User: The target is the Co2+/Mg2+ efflux protein ApaG from a Saprospiraceae bacterium.

Target sequence: MTSLTTKGVNVDIKVDFHTESDTDGRAGFIFIYHISIRNHNRFPVQLLSRHWRIFDSNGEVRYVDGEGVVGLQPIIEPDQIFDYSSFCNLSTELGTMSGTYTLENLHSGNLFEVDIPTFELATPAIMN

Starting nanobody, numbered sequentially along the chain: EVQLVESGGGLVQAGGSLRLSCVASGINFKLLLVAWYRQPPGNERDWVATIQPRNTFYADSVKGRFTVSRDNAKNTLYLQMNSLEPEDTATYYCWDQIHDIWGQGTLVTVSS

Modelled complex:
């Protein structure tokens, strides 16, 4: 479990290895990550967008930017948690993800970024 | 090989209920990321609901009326549809987000 708090917003991550895949003769390794976002501020926040940096141990780096998460821009009230899951495909058994969320303070209208701490994507075999 | 098979569609009167099934094979059912979509006649597919290991999400148009659930022993996902309206008429699909696999669809017709 990896955790970080930025500007009163806590981001917790857990990772599971899902499966190997083979698409068009290309091996792949699919990981599911589970994210919990807790708002410790006195104001509600809305998750507007995400920015991901994905590192694959073969040296490849990818960036993913998008609106919201899981098709939503959730509003997280004070002391509430928003949980969701998604996935990442790597070409190797080992890599990392990191990034940011852009949130809005719904009382002020100000935008701010919170950090997604770097977390590891590793198959059970390579973790030994 | 991942396969999804929908069933349970049919004709129902407005205000009625219907339960759709999506039987999944070839996936780790505990780590399932599956969505229900629907395609009204002559229109594009619209998102209905998503089920994840610990979470469910619904489109605003179906909140409070539709419920997703699963039976791990049967590798089956369900869409319980209550308070149906003619606008819910569509072919309903389940979609495995990880493998990008769709089922064949099951037709739901809601008559007034």
């Amino acid at each position: 479990m990896t955790s970080l708090t930025t500007k009163g917003v806590n981001v917790d991550i857990k990772v599971d290895f899902h499966t190997e895949s083979d698409t068009d003769g290309r091996a792949g390794f699919i990981f599911i990550y589970h994210i919990s976002i807790r708002n410790h501020n006195r104001f509600p926040v809305q998750l507007l967008s995400r920015h991901w940096r994905i590192f694959d141990s073969n040296g490849e780096v990818r960036y993913v930017d998008g609106e919201g998460v899981v098709g939503l821009q959730p509003i997280i009230e004070p002391d509430q948690i928003f949980d969701y899951s998604s996935f990442c495909n790597l070409s190797t058994e080992l890599g990392t993800m990191s990034g940011t969320y852009t949130l809005e303070n719904l009382h002020s209208g100000n935008l701010f970024e919170v950090d997604i701490p770097t977390f590891e994507l590793a198959t059970p075999a390579i973790m030994n | 090989e991942v396969q999804l098979v929908e069933s349970g569609g049919g004709l129902v009167q407005a205000g009625g209920s219907l339960r759709l099934s999506c039987v999944a094979s070839g996936i780790n059912f505990k780590l399932l990321l599956v969505a229900w979509y629907r395609q009204p006649p002559g229109n594009e597919r619209d998102w209905v609901a998503t089920i994840q290991p610990r979470n469910t999400f619904y489109a605003d148009s179906v909140k409070g009326r539709f419920t997703v659930s699963r039976d791990n022993a049967k590798n089956t996902l369900y869409l319980q549809m209550n308070s149906l309206e003619p606008e819910d008429t569509a072919t309903y699909y389940c979609w495995d987000q990880i493998h990008d696999i769709w089922g064949q669809g099951t037709l739901v017709t809601v008559s007034s």

All structures and binding effects here come from computation, not measurement.

Does the binder gain or lose affinity with L31->S + L32->A + L33->F in CDR1?

Model: It gains predicted affinity, and this becomes the working design. Binder L33 lay against target S86 and F87, and the larger F33 also reaches I32 and S85. Binder S31 only grazes target H18 and I32, which L31 covered, and binder I98 loses those two as well. Position 32 has no lasting contact before or after. The ring's wider reach may explain the gain, but the three mutations arrive together.

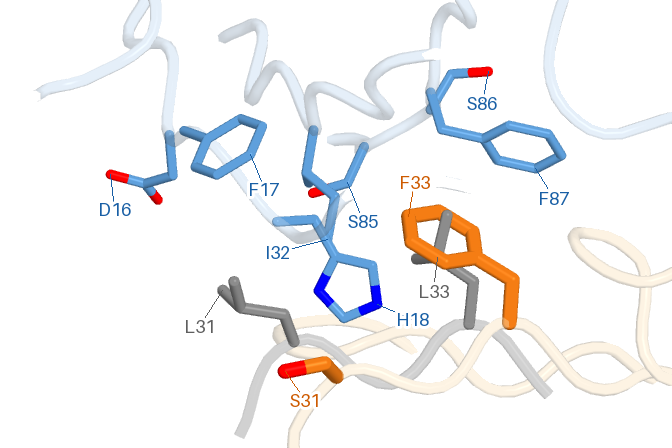
L33->F and L31->S near target H18, I32, S85, S86 and F87, with old side chains gray, new ones orange and target residues blue. Here and below, any dashes link polar atoms that lie close in one sampled model; the discussion ignores those that don't recur across predictions.

User: Is H99->N in CDR3 a gain or a loss for binding?

Model: Seemingly a gain, by the prediction, so it joins the working design. Neither histidine nor asparagine holds a contact with the target here, so the contacts don't explain the improvement.

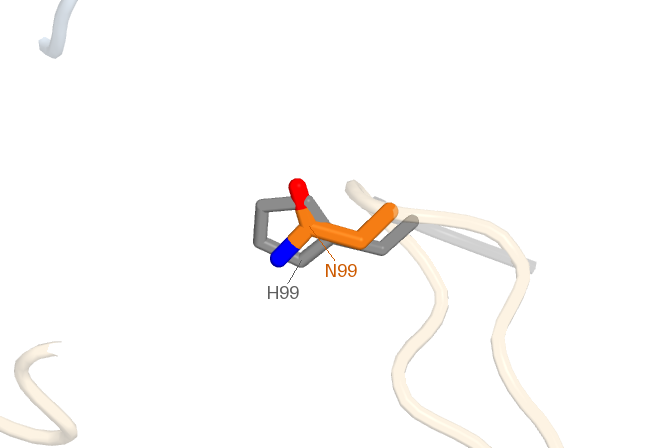
H99->N, with no target residue near enough to show.

User: Will Q52->T + R54->N + Q97->H let the binder engage the target more strongly?

Model: No, far less strongly in the model, and the set is dropped. In CDR2, Q52 made a hydrogen bond to the backbone of target S85 and R54 leaned on target H34, while Q97 in CDR3 met target F87. The variant cannot be placed reliably, and no single mutation can be blamed.

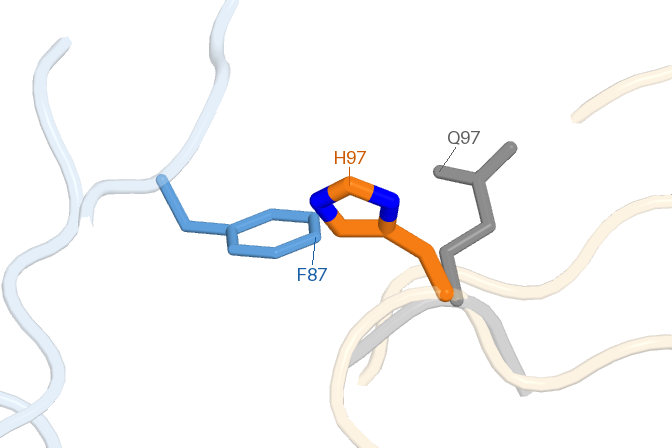
Q97->H beside target F87, with the variant laid onto the earlier design's pose.

User: Where does F29->V land relative to the working design?

Model: About on par in predicted binding, so F29 stays. This CDR1 position makes no steady contact with either side chain, which may be why shrinking it matters little.

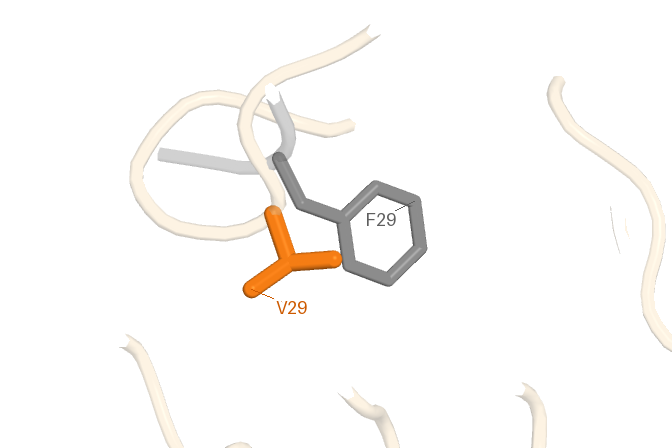
F29->V, with no target residue within drawing range.

User: Does N55->K in CDR2 gain or lose affinity?

Model: It loses a great deal of predicted affinity, and N55 stays. The asparagine rested against target D83. Lysine forms a hydrogen bond to that residue's backbone, and binder framework residue W47 picks up target G71. These contacts don't explain the loss, but they show that an added hydrogen bond need not improve a design.

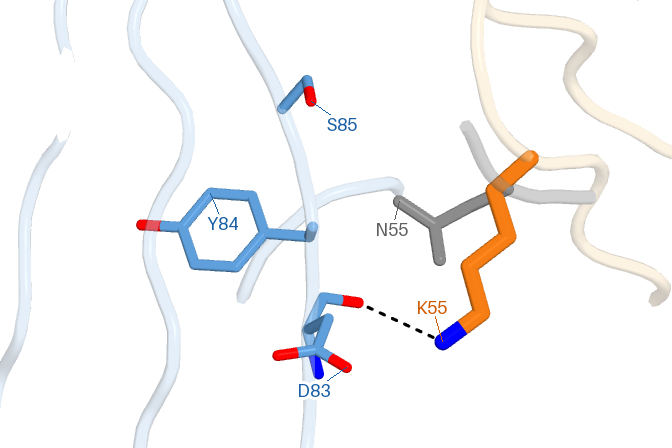
N55->K beside target D83, Y84 and S85.

User: Is Q52->V, on its own, a gain or a loss?

Model: Seemingly a large loss in computed binding, so it is not kept. Glutamine both lay against target S85 and bonded to its backbone, whereas the valine variant has no dependable placement. Valine is shorter and has no polar side-chain group, so losing that bond to the target strand is a likely cause.

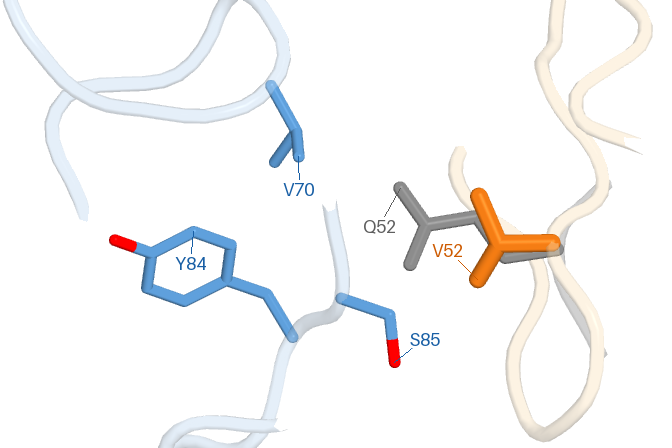
Q52->V near target V70, Y84 and S85, overlaid on the earlier design's pose.

User: Will F57->L in CDR2 make the binder hold on more strongly?

Model: No, it is predicted to bind less strongly, and F57 stays. The phenylalanine sits in a hydrophobic patch formed by target loop residues V70 and L72 and strand residues F82 and Y84. Leucine keeps the others but loses Y84, suggesting that it fills the patch less completely than a flat ring.

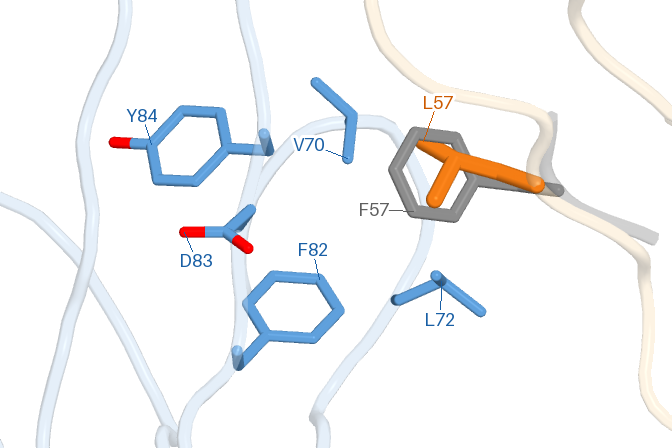
F57->L among target V70, L72, F82 and Y84.

User: Where does F57->Y land against the working design?

Model: Far below it in the prediction, so it is set aside. Tyrosine keeps target V70, L72 and Y84 but loses F82. Elsewhere, binder W47 gains target G71 and binder R54 leaves target H34. The only chemical addition is a hydroxyl, which may be hard to fit or costly to bury here.

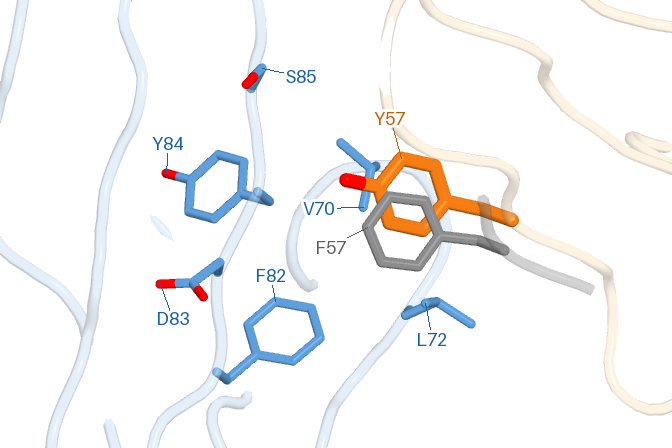
F57->Y among target V70, L72, F82 and Y84.

User: Does S31->G + R54->M + I98->V gain or lose affinity?

Model: It loses heavily in predicted affinity, and none of it carries forward. Binder G31 skims target H18 and I32 as serine did, and V98 in CDR3 keeps isoleucine's contacts with target I30 and F87. M54 only brushes target H34, where arginine packed. Such small shifts don't account for so large a drop.

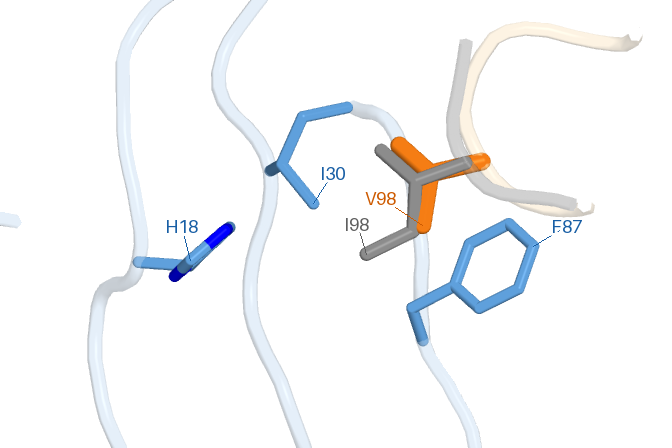
I98->V near target H18, I30 and F87.

User: Would you call F57->H a gain or a loss?

Model: A loss, as modelled, so F57 remains. Histidine still meets target V70, L72, F82 and Y84. Binder S31 gains a hydrogen bond to target H18, and binder R54 forms a salt bridge with target D16 while nearing the like-charged K14. A smaller, more polar ring probably gets less out of the same hydrophobic neighbours.

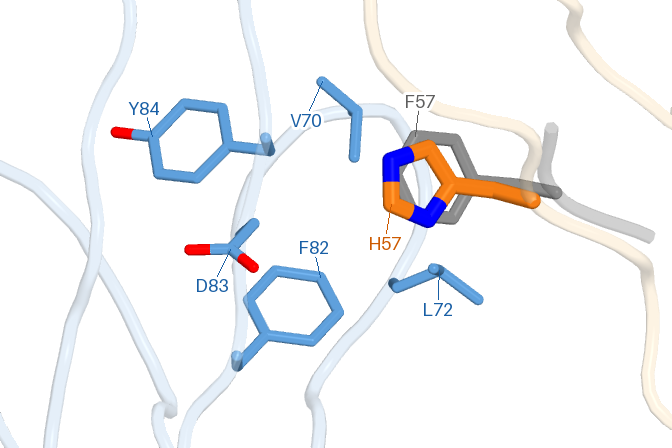
F57->H among target V70, L72, F82 and Y84.

User: Will F33->L, restoring the starting residue, give stronger engagement?

Model: No, much weaker engagement is predicted, and F33 stays. The ring spanned target I32, S85, S86 and F87, while the leucine variant finds no reliable binding position. This isolates F33 as important in the working design. Leucine did contact the target at the start, but its surroundings, including binder L31, were different then.

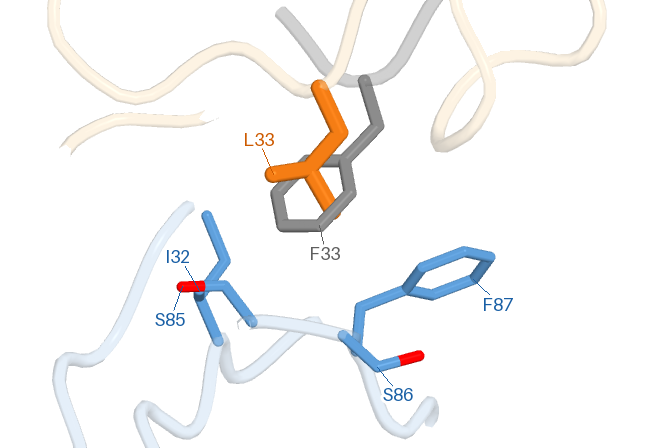
F33->L near target I32, S85, S86 and F87.

User: Where does F33->Y stand relative to the working design?

Model: Far below it in computed binding, so it is discarded. Phenylalanine's packing across target I32 and S85 to F87 gives way to an uncertain arrangement. An aromatic ring alone is apparently not enough, perhaps because the site has no room or partner for the hydroxyl.

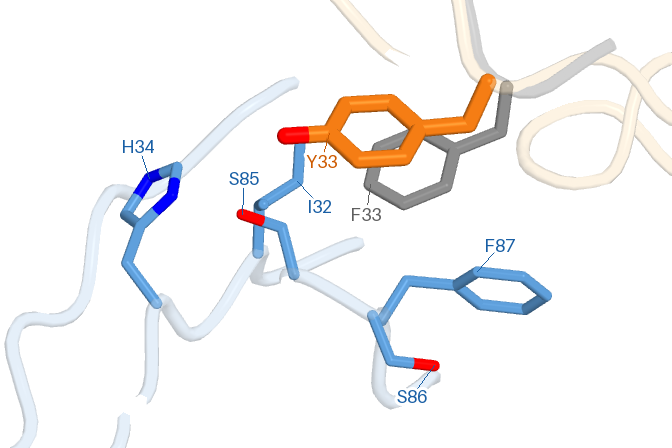
F33->Y near target I32, H34, S85, S86 and F87.

User: Does F57->S gain or lose affinity?

Model: It loses much of its predicted affinity and is not adopted. The model cannot settle where this variant sits. Small, polar serine presumably leaves bare the target patch of V70, L72, F82 and Y84 that phenylalanine covered.

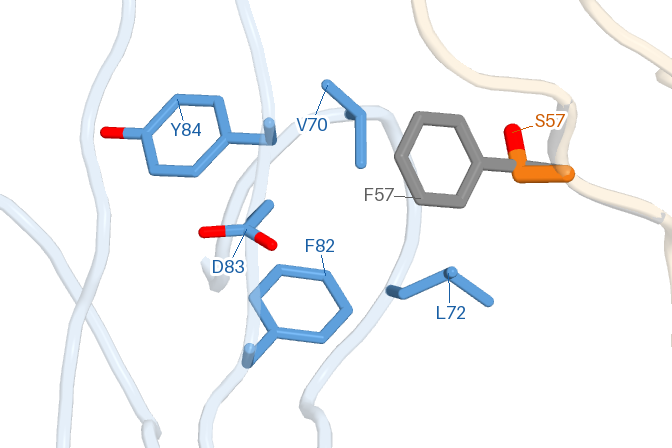
F57->S near target V70, L72, F82 and Y84, superimposed on the earlier design's pose.

User: Is R54->G + N55->Y + Y58->F, all in CDR2, a gain or a loss?

Model: Seemingly a large loss in modelled binding, leaving the working design as it is. Binder R54 and N55 rested on target H34 and D83 respectively, and Y58 just brushed target L72. The variant's placement is too uncertain to read new contacts from, and the three effects can't be separated.

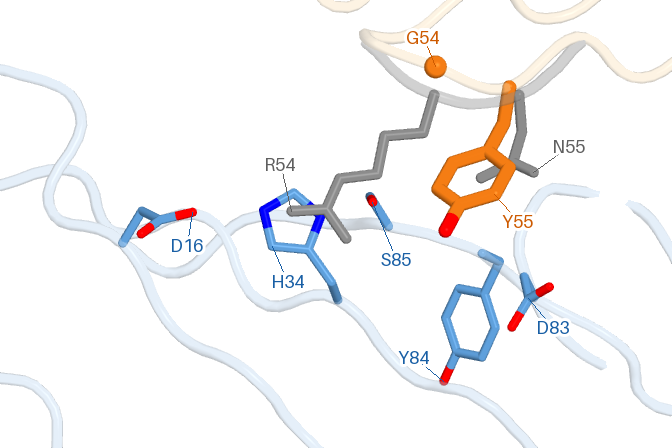
N55->Y and R54->G near target D16, H34, D83, Y84 and S85.

User: Will F57->W + Y58->M + I98->D let the binder engage more strongly?

Model: No, far less strongly by prediction, and the set is dropped. Binder F57 filled its hydrophobic patch, Y58 grazed target L72, and I98 lay on target I30 and F87. No trustworthy pose emerges for the variant. Tryptophan may be too bulky, and a charged aspartate may suit nonpolar neighbours poorly, but neither is tested alone.

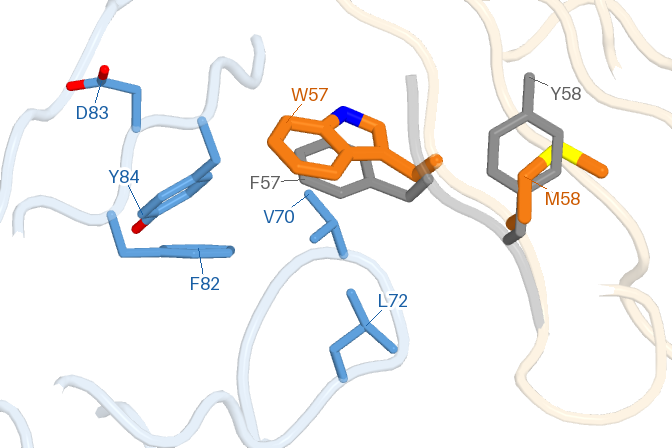
F57->W and Y58->M near target V70, L72, F82 and Y84, laid onto the earlier design's pose.

User: Where does N55->H land?

Model: Below the working design in predicted binding, so N55 stays. Histidine keeps the contact with target D83 and adds Y84, while binder W47 gains target G71. As with lysine, the contacts don't explain the decline. Both replacements are larger than asparagine, so this loop position may prefer a compact residue.

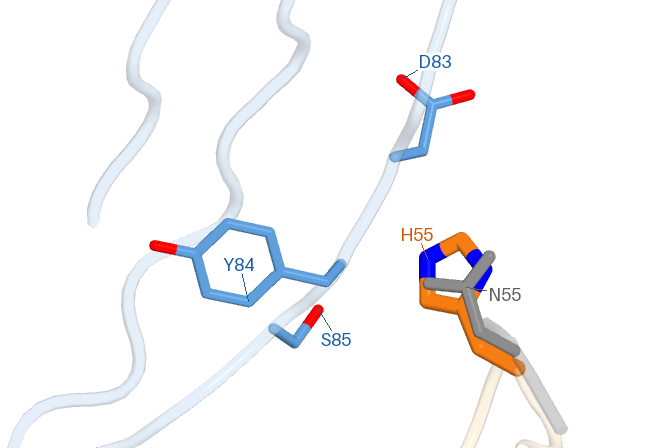
N55->H beside target D83, Y84 and S85.

User: Does Q52->L gain or lose affinity?

Model: It loses predicted affinity by a wide margin, and Q52 is retained. The variant has no well-defined binding position. Leucine is close to glutamine in size, but its side chain cannot hydrogen-bond to the backbone of target S85. Taken with valine, this points to the amide mattering more than bulk.

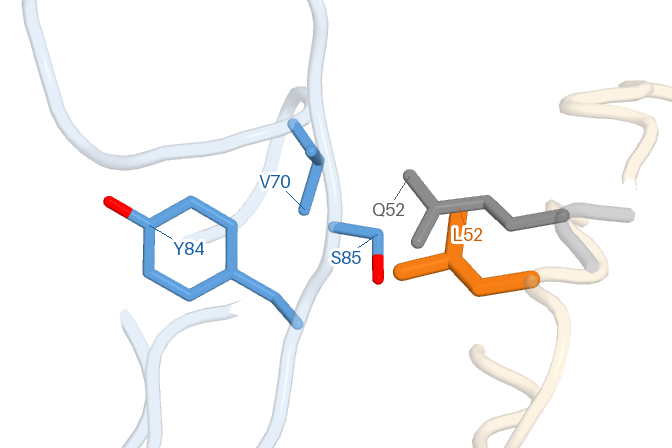
Q52->L near target V70, Y84 and S85.

User: Is F33->M a gain or a loss?

Model: A predicted loss, though milder than with leucine or tyrosine, and F33 stays. Methionine keeps target I32, S85 and S86 but misses F87, which binder Q97 also loses. Binder I98 gains target H18, and binder R54 approaches the like charge of target K14. A flexible nonpolar chain seems to replace the ring only in part.

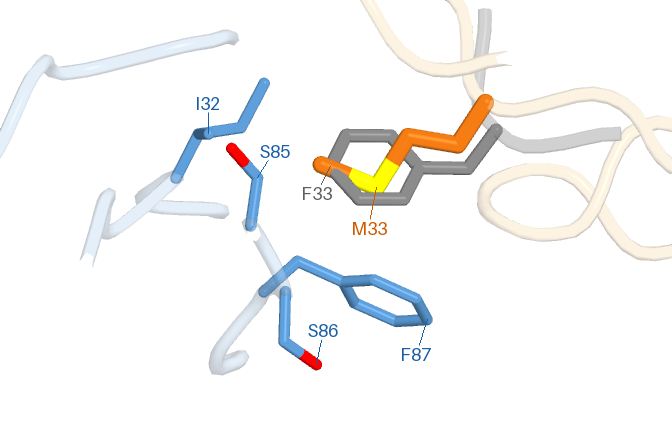
F33->M near target I32, S85, S86 and F87.

User: Will R54->D let the binder engage the target more strongly?

Model: Yes, more strongly in the prediction, and it enters the working design. Arginine lay against target H34, whereas aspartate has no persistent contact, so no new direct interaction at this position explains the gain. Arginine comes near target K14 in some designs, and removing that repulsion may help. This is tentative, since arginine can also pair with target D16.

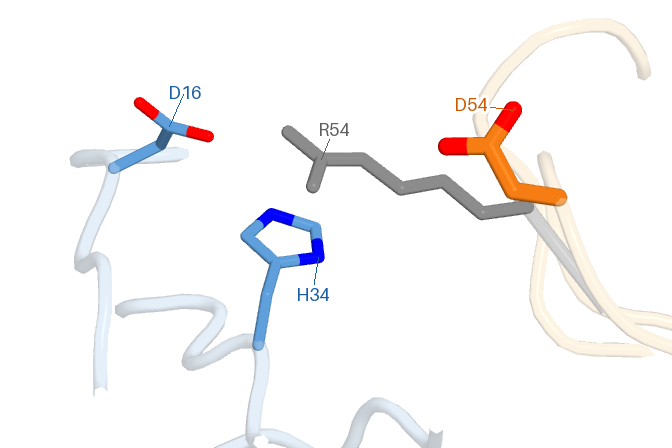
R54->D near target D16 and H34.

User: Which design is best overall, and what does this target want from a binder?

Model: The best carries L31->S + L32->A + L33->F + R54->D + H99->N. It is predicted to bind far better than the start, with moderate confidence in the modelled interface.

Final sequence: EVQLVESGGGLVQAGGSLRLSCVASGINFKSAFVAWYRQPPGNERDWVATIQPDNTFYADSVKGRFTVSRDNAKNTLYLQMNSLEPEDTATYYCWDQINDIWGQGTLVTVSS

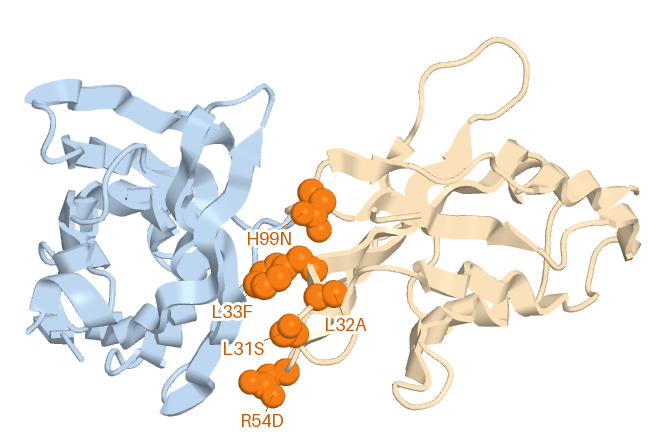
The whole final complex, with the target pale blue, the binder pale orange and side chains that differ from the start as orange spheres.

The predictions favor two phenylalanines and a backbone hydrogen bond as the core of the interface. Binder F33 covers target I32, S85, S86 and F87, binder F57 fills the patch of V70, L72, F82 and Y84, and binder Q52 bonds to the backbone of S85. Around them, binder W47 rests on target G71 and L72, Q97 on target F87, and I98 on target H18, I30 and F87, though none of these three is mutated alone.

At the margins, the predictions prefer aspartate to arginine at binder position 54, and asparagine to the alternatives tried at 55 and 99, for reasons the contacts leave open. They disfavor tyrosine in place of either phenylalanine, smaller or more flexible substitutes for those rings, and nonpolar replacements for Q52. Extra contacts alone are a poor guide, since several designs add them and still fall in predicted binding.